A phenylalanine on one strand of the target, next to a glutamate and a glycine, marks a site shared among strands, helices and loops. The target is a putative protein from Alphaproteobacteria, distantly similar to the heme-degrading oxygenase IsdG.

Target sequence: MSKFIAMNRFKVQKGSEKDFEHVWLSRETHLHELPGFVEFHLLKGPEREDHVLYSSHTVWRSKEDFEAWTKSEQFRKAHARAGSGDVKPLYVGHPEFEGFTVLMEQTNDGTSKTPVAAE

Starting minibinder, 72 residues: SEDPFDLMEELLEDNDFESFDDFMAAYRKLARENGAFSDDDAAERFLSKYYYYFMFMYQLFQFRRREKKKKQ

A model of the two together, with the target as the first chain:
Amino acid sequence: MSKFIAMNRFKVQKGSEKDFEHVWLSRETHLHELPGFVEFHLLKGPEREDHVLYSSHTVWRSKEDFEAWTKSEQFRKAHARAGSGDVKPLYVGHPEFEGFTVLMEQTNDGTSKTPVAAE
Amino acid sequence: SEDPFDLMEELLEDNDFESFDDFMAAYRKLARENGAFSDDDAAERFLSKYYYYFMFMYQLFQFRRREKKKKQ
């Protein structure tokens, strides 16, 4: 089973960084309740002409566990709170989603892991 | 019954929208035609509450379509 990494990139309007970060810091994600959840990071990236790049970075034990999460009540609850009422757009355009299958994994002890093929 | 989330998934499964706004316009029309909400105000309150959910699902289905094209 290969780990799967889901990344959703947001081009946040300059001046909206704190509001965007508050949305995430105040969100109850319920991710720890999901089978196969490994870890989550909210990432702040480079500043560009008209935005600052952010990304969610969520690691799953498998792509199947990620897919099950997208169909879960936990997912709906996590995405339900924001946007209540007349909220100004926080980003330029639309978020961009990409999913990645992990092909190699290395740890702080220098070991390297690859998916086991003996299934 | 007309589960609003099931309608959204069926719409995205059956259609390739060029924009999120086109998807949302189509959803509003479909939801009205199917009586998914008691009135337009109820529909707009629901869509405001679940805006990020609809946005993510749109992006997820776009990703799935790109992956299918790569296998051709």

All structures and binding effects here are computed predictions, not laboratory measurements. The binder meets that phenylalanine, target F97, with its third helix. Each round mutates the working design, meaning the best binder so far.

Does F to M at position 63 make a better or a worse binder? A worse one, by prediction, so F63 stays. Its ring lies against target F97, E98 and G99, whereas methionine reaches only F97. A flat side chain probably covers this strand better than a thin, flexible one.

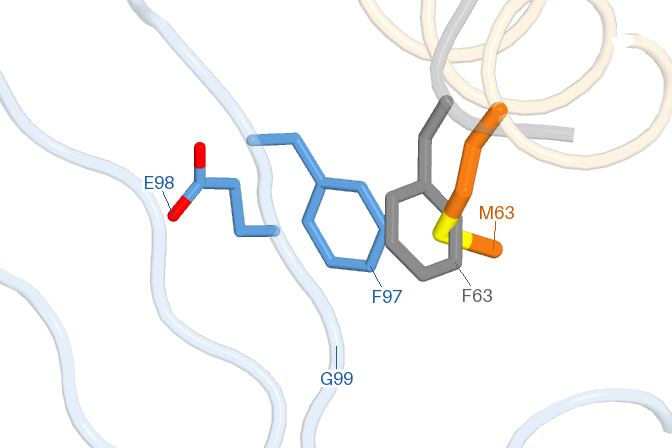
F to M at position 63, with the old side chain gray, the new one orange, and target F97, E98 and G99 blue. Throughout, dashed lines are the polar contacts of just the one model drawn; the description keeps to bonds found in a majority of the models.

Would F to I at position 56 be expected to weaken binding? No, comparable binding is predicted, and F56 is kept. The ring touches target F66, F75 and F97, while isoleucine retains only F75. The contacts do not explain why this costs so little.

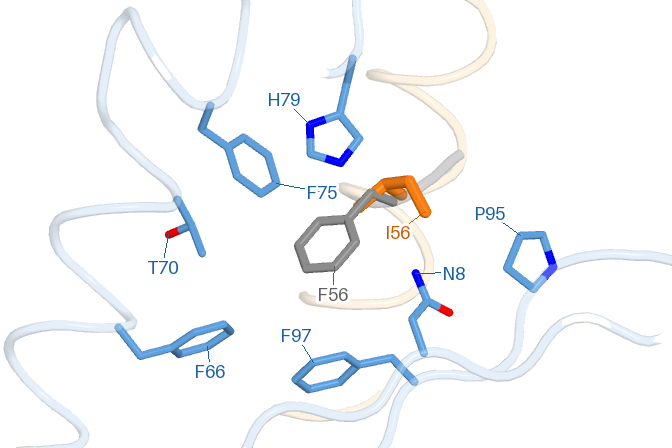
F to I at position 56, with target F66, F75 and F97.

Is Y to E at position 50 expected to leave the target bound more firmly? No, less firmly in the prediction, so Y50 remains. Tyrosine rests on target A80, and a charged side chain may suit that small nonpolar residue poorly. The variant cannot be placed reliably, however, so the reason is uncertain.

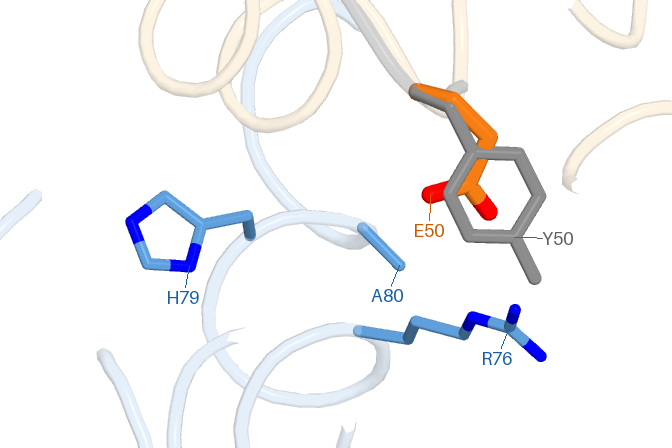
Y to E at position 50, overlaid on the earlier pose, with target R76, H79 and A80.

Suppose a round combines Y to H at position 50, L to Y at 60 and F to Y at 63. Is that an upgrade? It is predicted to be a wash, and none is kept. Binder H50 loses steady contact with target A80, while the new tyrosines hydrogen-bond to target E67 and the G99 backbone. Gains and losses may cancel.

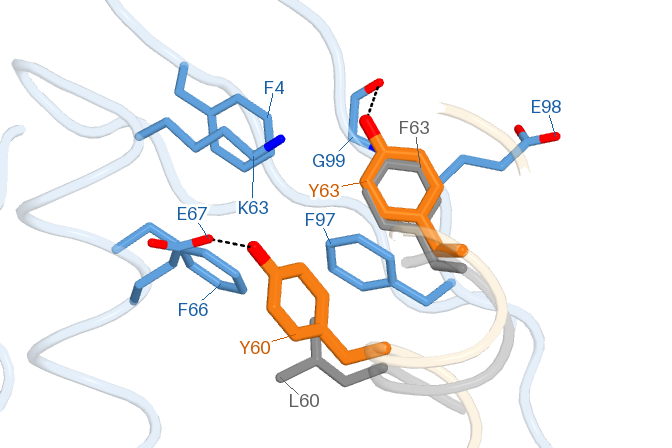
L to Y at position 60 and F to Y at 63, with target E67, F97 and G99.

Which way does predicted binding move with M to I at position 55? Neither way, as modelled, so M55 stays. Isoleucine gives up target H94 but holds P95, suggesting that methionine's touch on the histidine adds little.

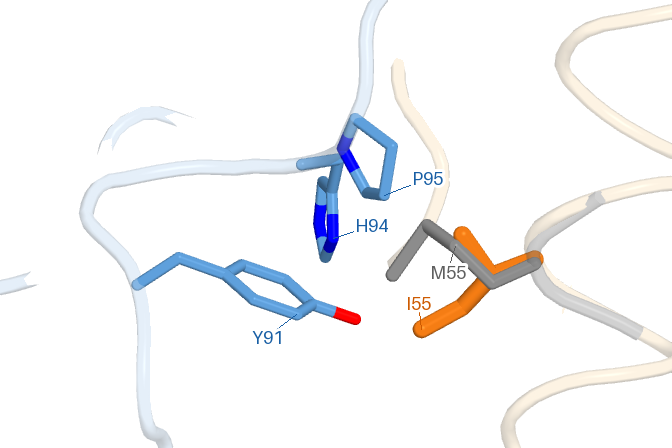
M to I at position 55, with target Y91, H94 and P95.

What is the expected outcome of F to W at position 63? Binding is predicted to improve, and W63 enters the working design. Tryptophan keeps target F97, E98 and G99 and extends to target F4 and K63. Its broader ring apparently outweighs the loss of salt bridges from binder R64 and R66 to target E67 and E98.

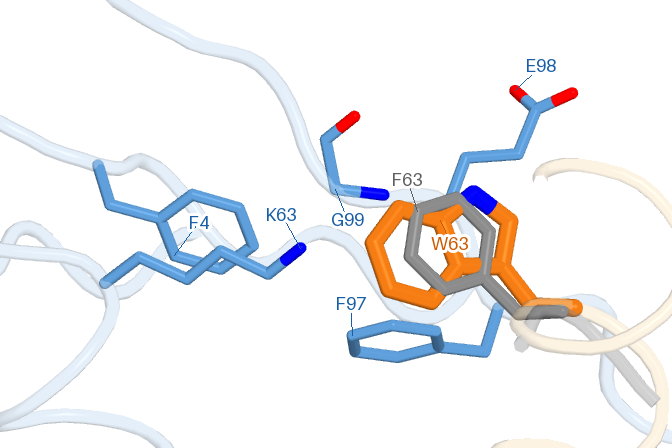
F to W at position 63, with target F4, K63, F97, E98 and G99.

Do F to L at position 5, K to E at 49 and Y to K at 50 together make a better or a worse binder? A worse one is predicted, and all are dropped. Binder L5 still meets target R76, binder E49 moves to target A82, and binder K50 hydrogen-bonds to the target's A80 backbone. The pose shifts, gaining salt bridges to target R76 but losing hydrogen bonds to target R81. No single mutation can be blamed.

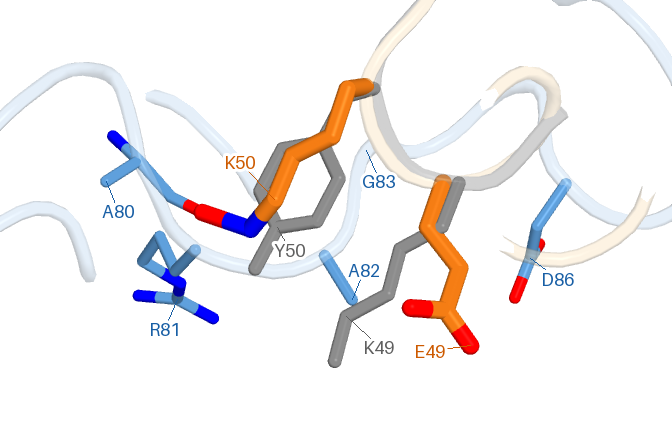
K to E at position 49 and Y to K at 50, with the old binder overlaid on the new pose beside target A80, R81 and A82.

Would the variant with L to F at position 60 be expected to bind less well? Yes, weaker binding is predicted, so L60 stays. The ring keeps target F66 and F97 but trades T70 for E67, and binder R66 loses its hydrogen bond to the target's F97 backbone. Bulk may disturb the fit. The earlier tyrosine was perhaps offset by its hydrogen bond or its companion mutations.

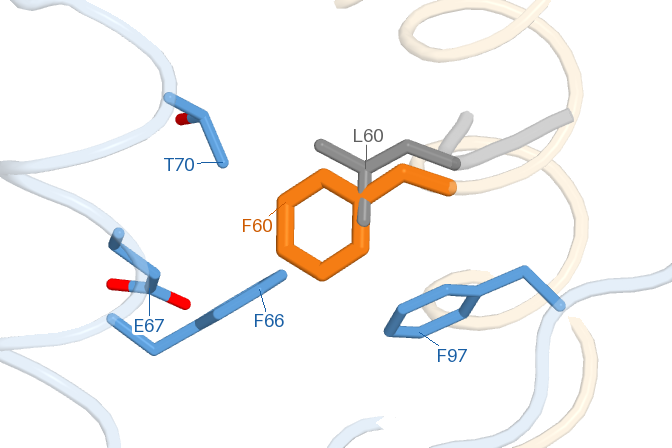
L to F at position 60, with target F66, E67, T70 and F97.

Is the target expected to be held more firmly after S to W at position 48, W to Y at 63 and R to N at 66? No, less firmly by prediction, and the working design stands. Binder W48 spreads along the target loop from R81 to G85. However, binder Y63 falls short of target F4 and K63, and binder N66 loses the backbone bond to target F97. Those losses may outweigh the gain.

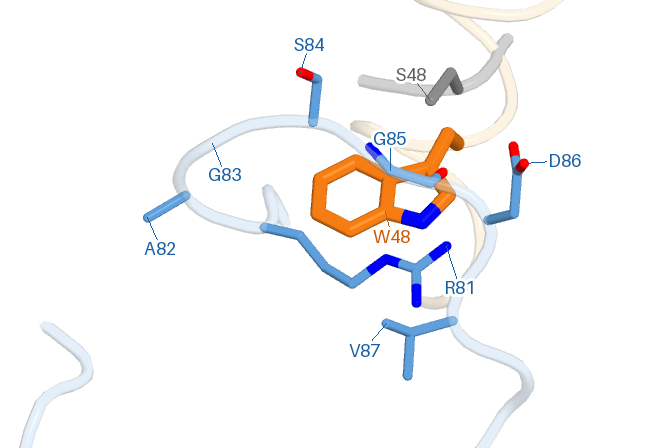
S to W at position 48, with the target stretch from R81 to V87.

Suppose F to N at position 20 is swapped in. Is that an upgrade? No, a predicted downgrade, so F20 remains on the second helix. It only grazes target H94, and asparagine makes no lasting contact. So light a touch hardly explains the result; the ring may also support the binder's own fold.

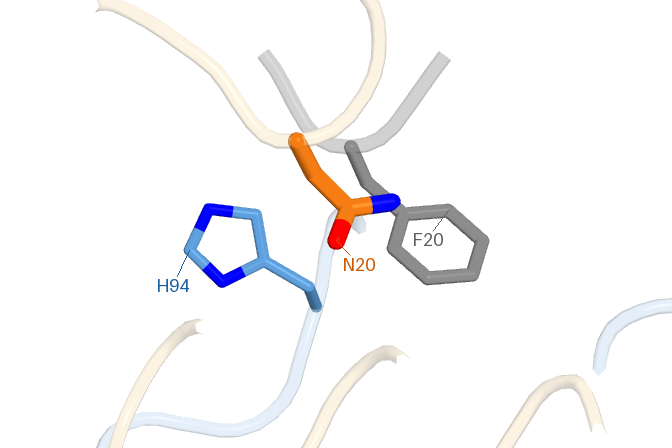
F to N at position 20, with target H94.

In which direction does Q to G at position 59 move predicted binding? Upward, as computed, and G59 is carried forward. Glutamine hydrogen-bonds to the backbone of target P95, while glycine merely brushes P95 and F97. Binder M55 now reaches target Y91, and binder Y58 meets target H94, so removing the side chain may let the helix settle closer.

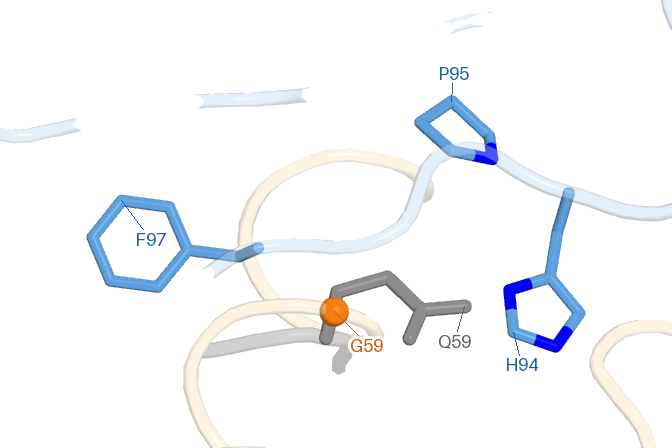
Q to G at position 59, with target H94, P95 and F97.

What should one expect from Y to W at position 58? Binding is expected to be comparable, and Y58 stays. Either ring leans on target H94, and the larger one finds no further partner.

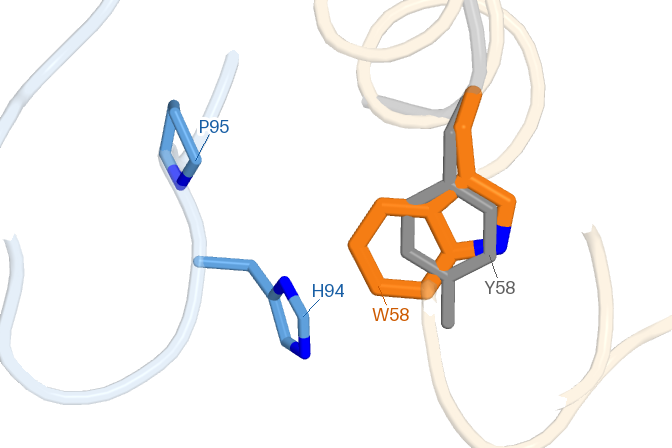
Y to W at position 58, with target H94 and P95.

Do S to K at position 48, Y to D at 52 and M to E at 55 make a better or a worse binder? A better one is predicted, and all join the working design. Binder K48 exchanges hydrogen bonds to target R81 for a salt bridge with target D86. Binder D52 pairs with target R27 and R81, and binder E55 hydrogen-bonds to target Y91 and H94. Matching these loops' charged and polar groups plausibly helps, though the credit belongs to the set.

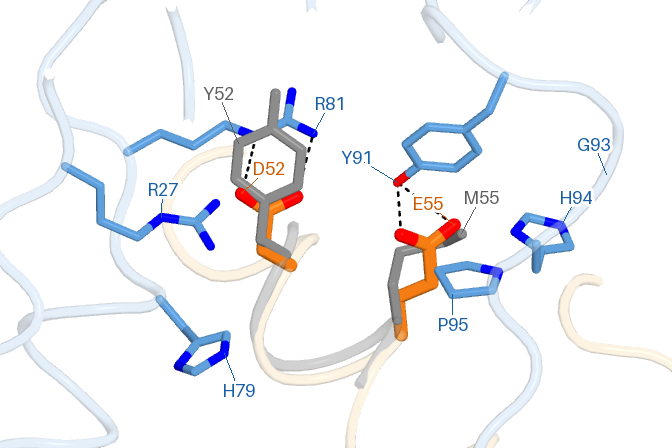
Y to D at position 52 and M to E at 55, with target R27, R81, Y91 and H94.

Would E to W at position 55 be expected to weaken binding? Yes, that is the prediction, so E55 is kept. Tryptophan still contacts target Y91, H94 and P95 but forfeits the hydrogen bonds, which suggests that they add something packing alone cannot.

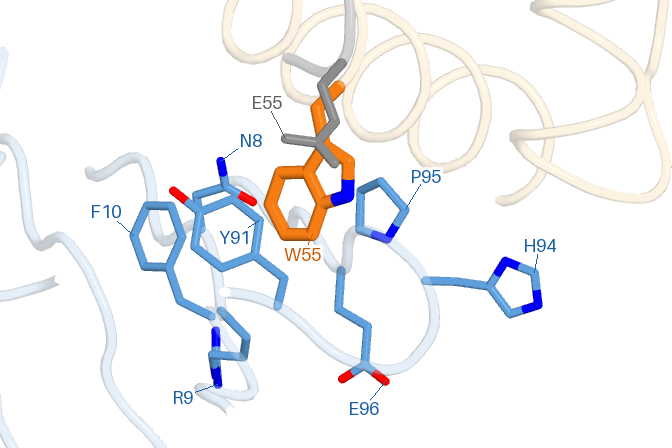
E to W at position 55, with target Y91, H94 and P95.

Is K to E at position 49 alone predicted to leave the target bound more firmly? No, about as firmly in the model, and K49 stays. Contact with target A80 goes, but the backbone-to-backbone hydrogen bond with target R81 survives. That bond needs no particular side chain, which may explain the tolerance for reversed charge.

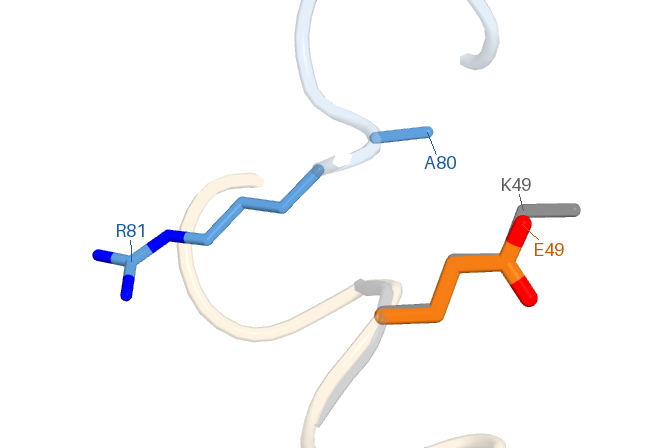
K to E at position 49, with target A80 and R81.

Suppose a round makes D to E at position 52. Is that an upgrade? No, more of a wash by prediction, so D52 remains. The longer acid loses the salt bridge to target R81 but keeps the one to R27 and still touches target H79, which appears sufficient.

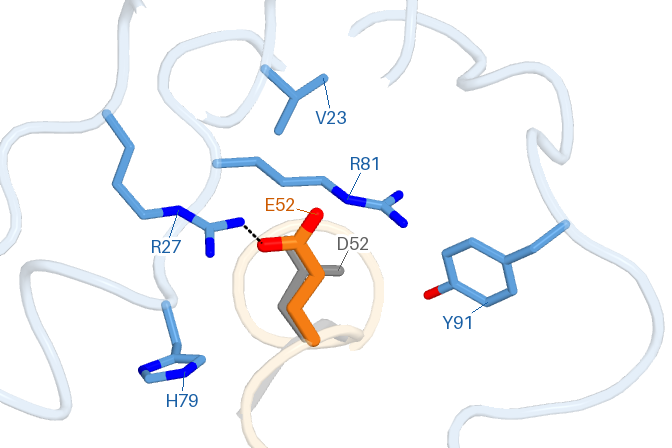
D to E at position 52, with target R27, H79 and R81.

The best design overall carries K48, D52, E55, G59 and W63, and is predicted to bind far better than the start, with a confidently modelled interface.

Final sequence: SEDPFDLMEELLEDNDFESFDDFMAAYRKLARENGAFSDDDAAERFLKKYYDYFEFMYGLFQWRRREKKKKQ

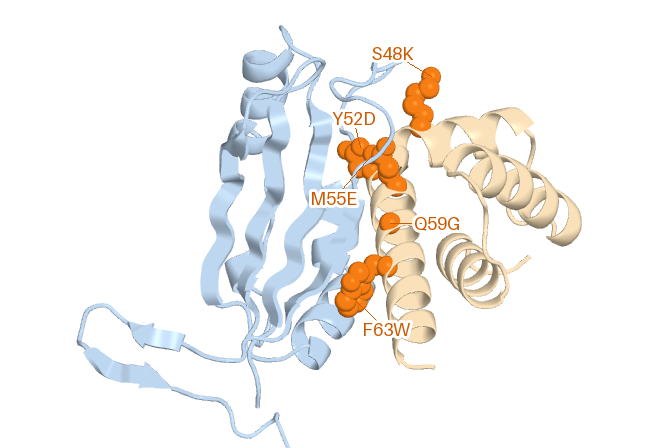
The final complex, with the target pale blue, the binder pale orange and side chains that differ from the start as orange spheres.

What does this target want from a binder? The predictions favor a helix that is nonpolar toward the target's aromatic patch and charged toward its loops. Around target F66 and F97, they favor tryptophan at binder position 63, leucine at 60 and a hydrophobic residue at 56, with glycine at 59. Toward the loops they favor, as a set, lysine at 48 for target D86, an acid at 52 for target R27, and glutamate at 55 for target Y91 and H94. Binder positions 49 and 58 tolerate the single changes tried. The predictions argue for keeping binder F20 and Y50, and against asparagine at 20, glutamate at 50, tryptophan at 55, phenylalanine at 60 and methionine at 63.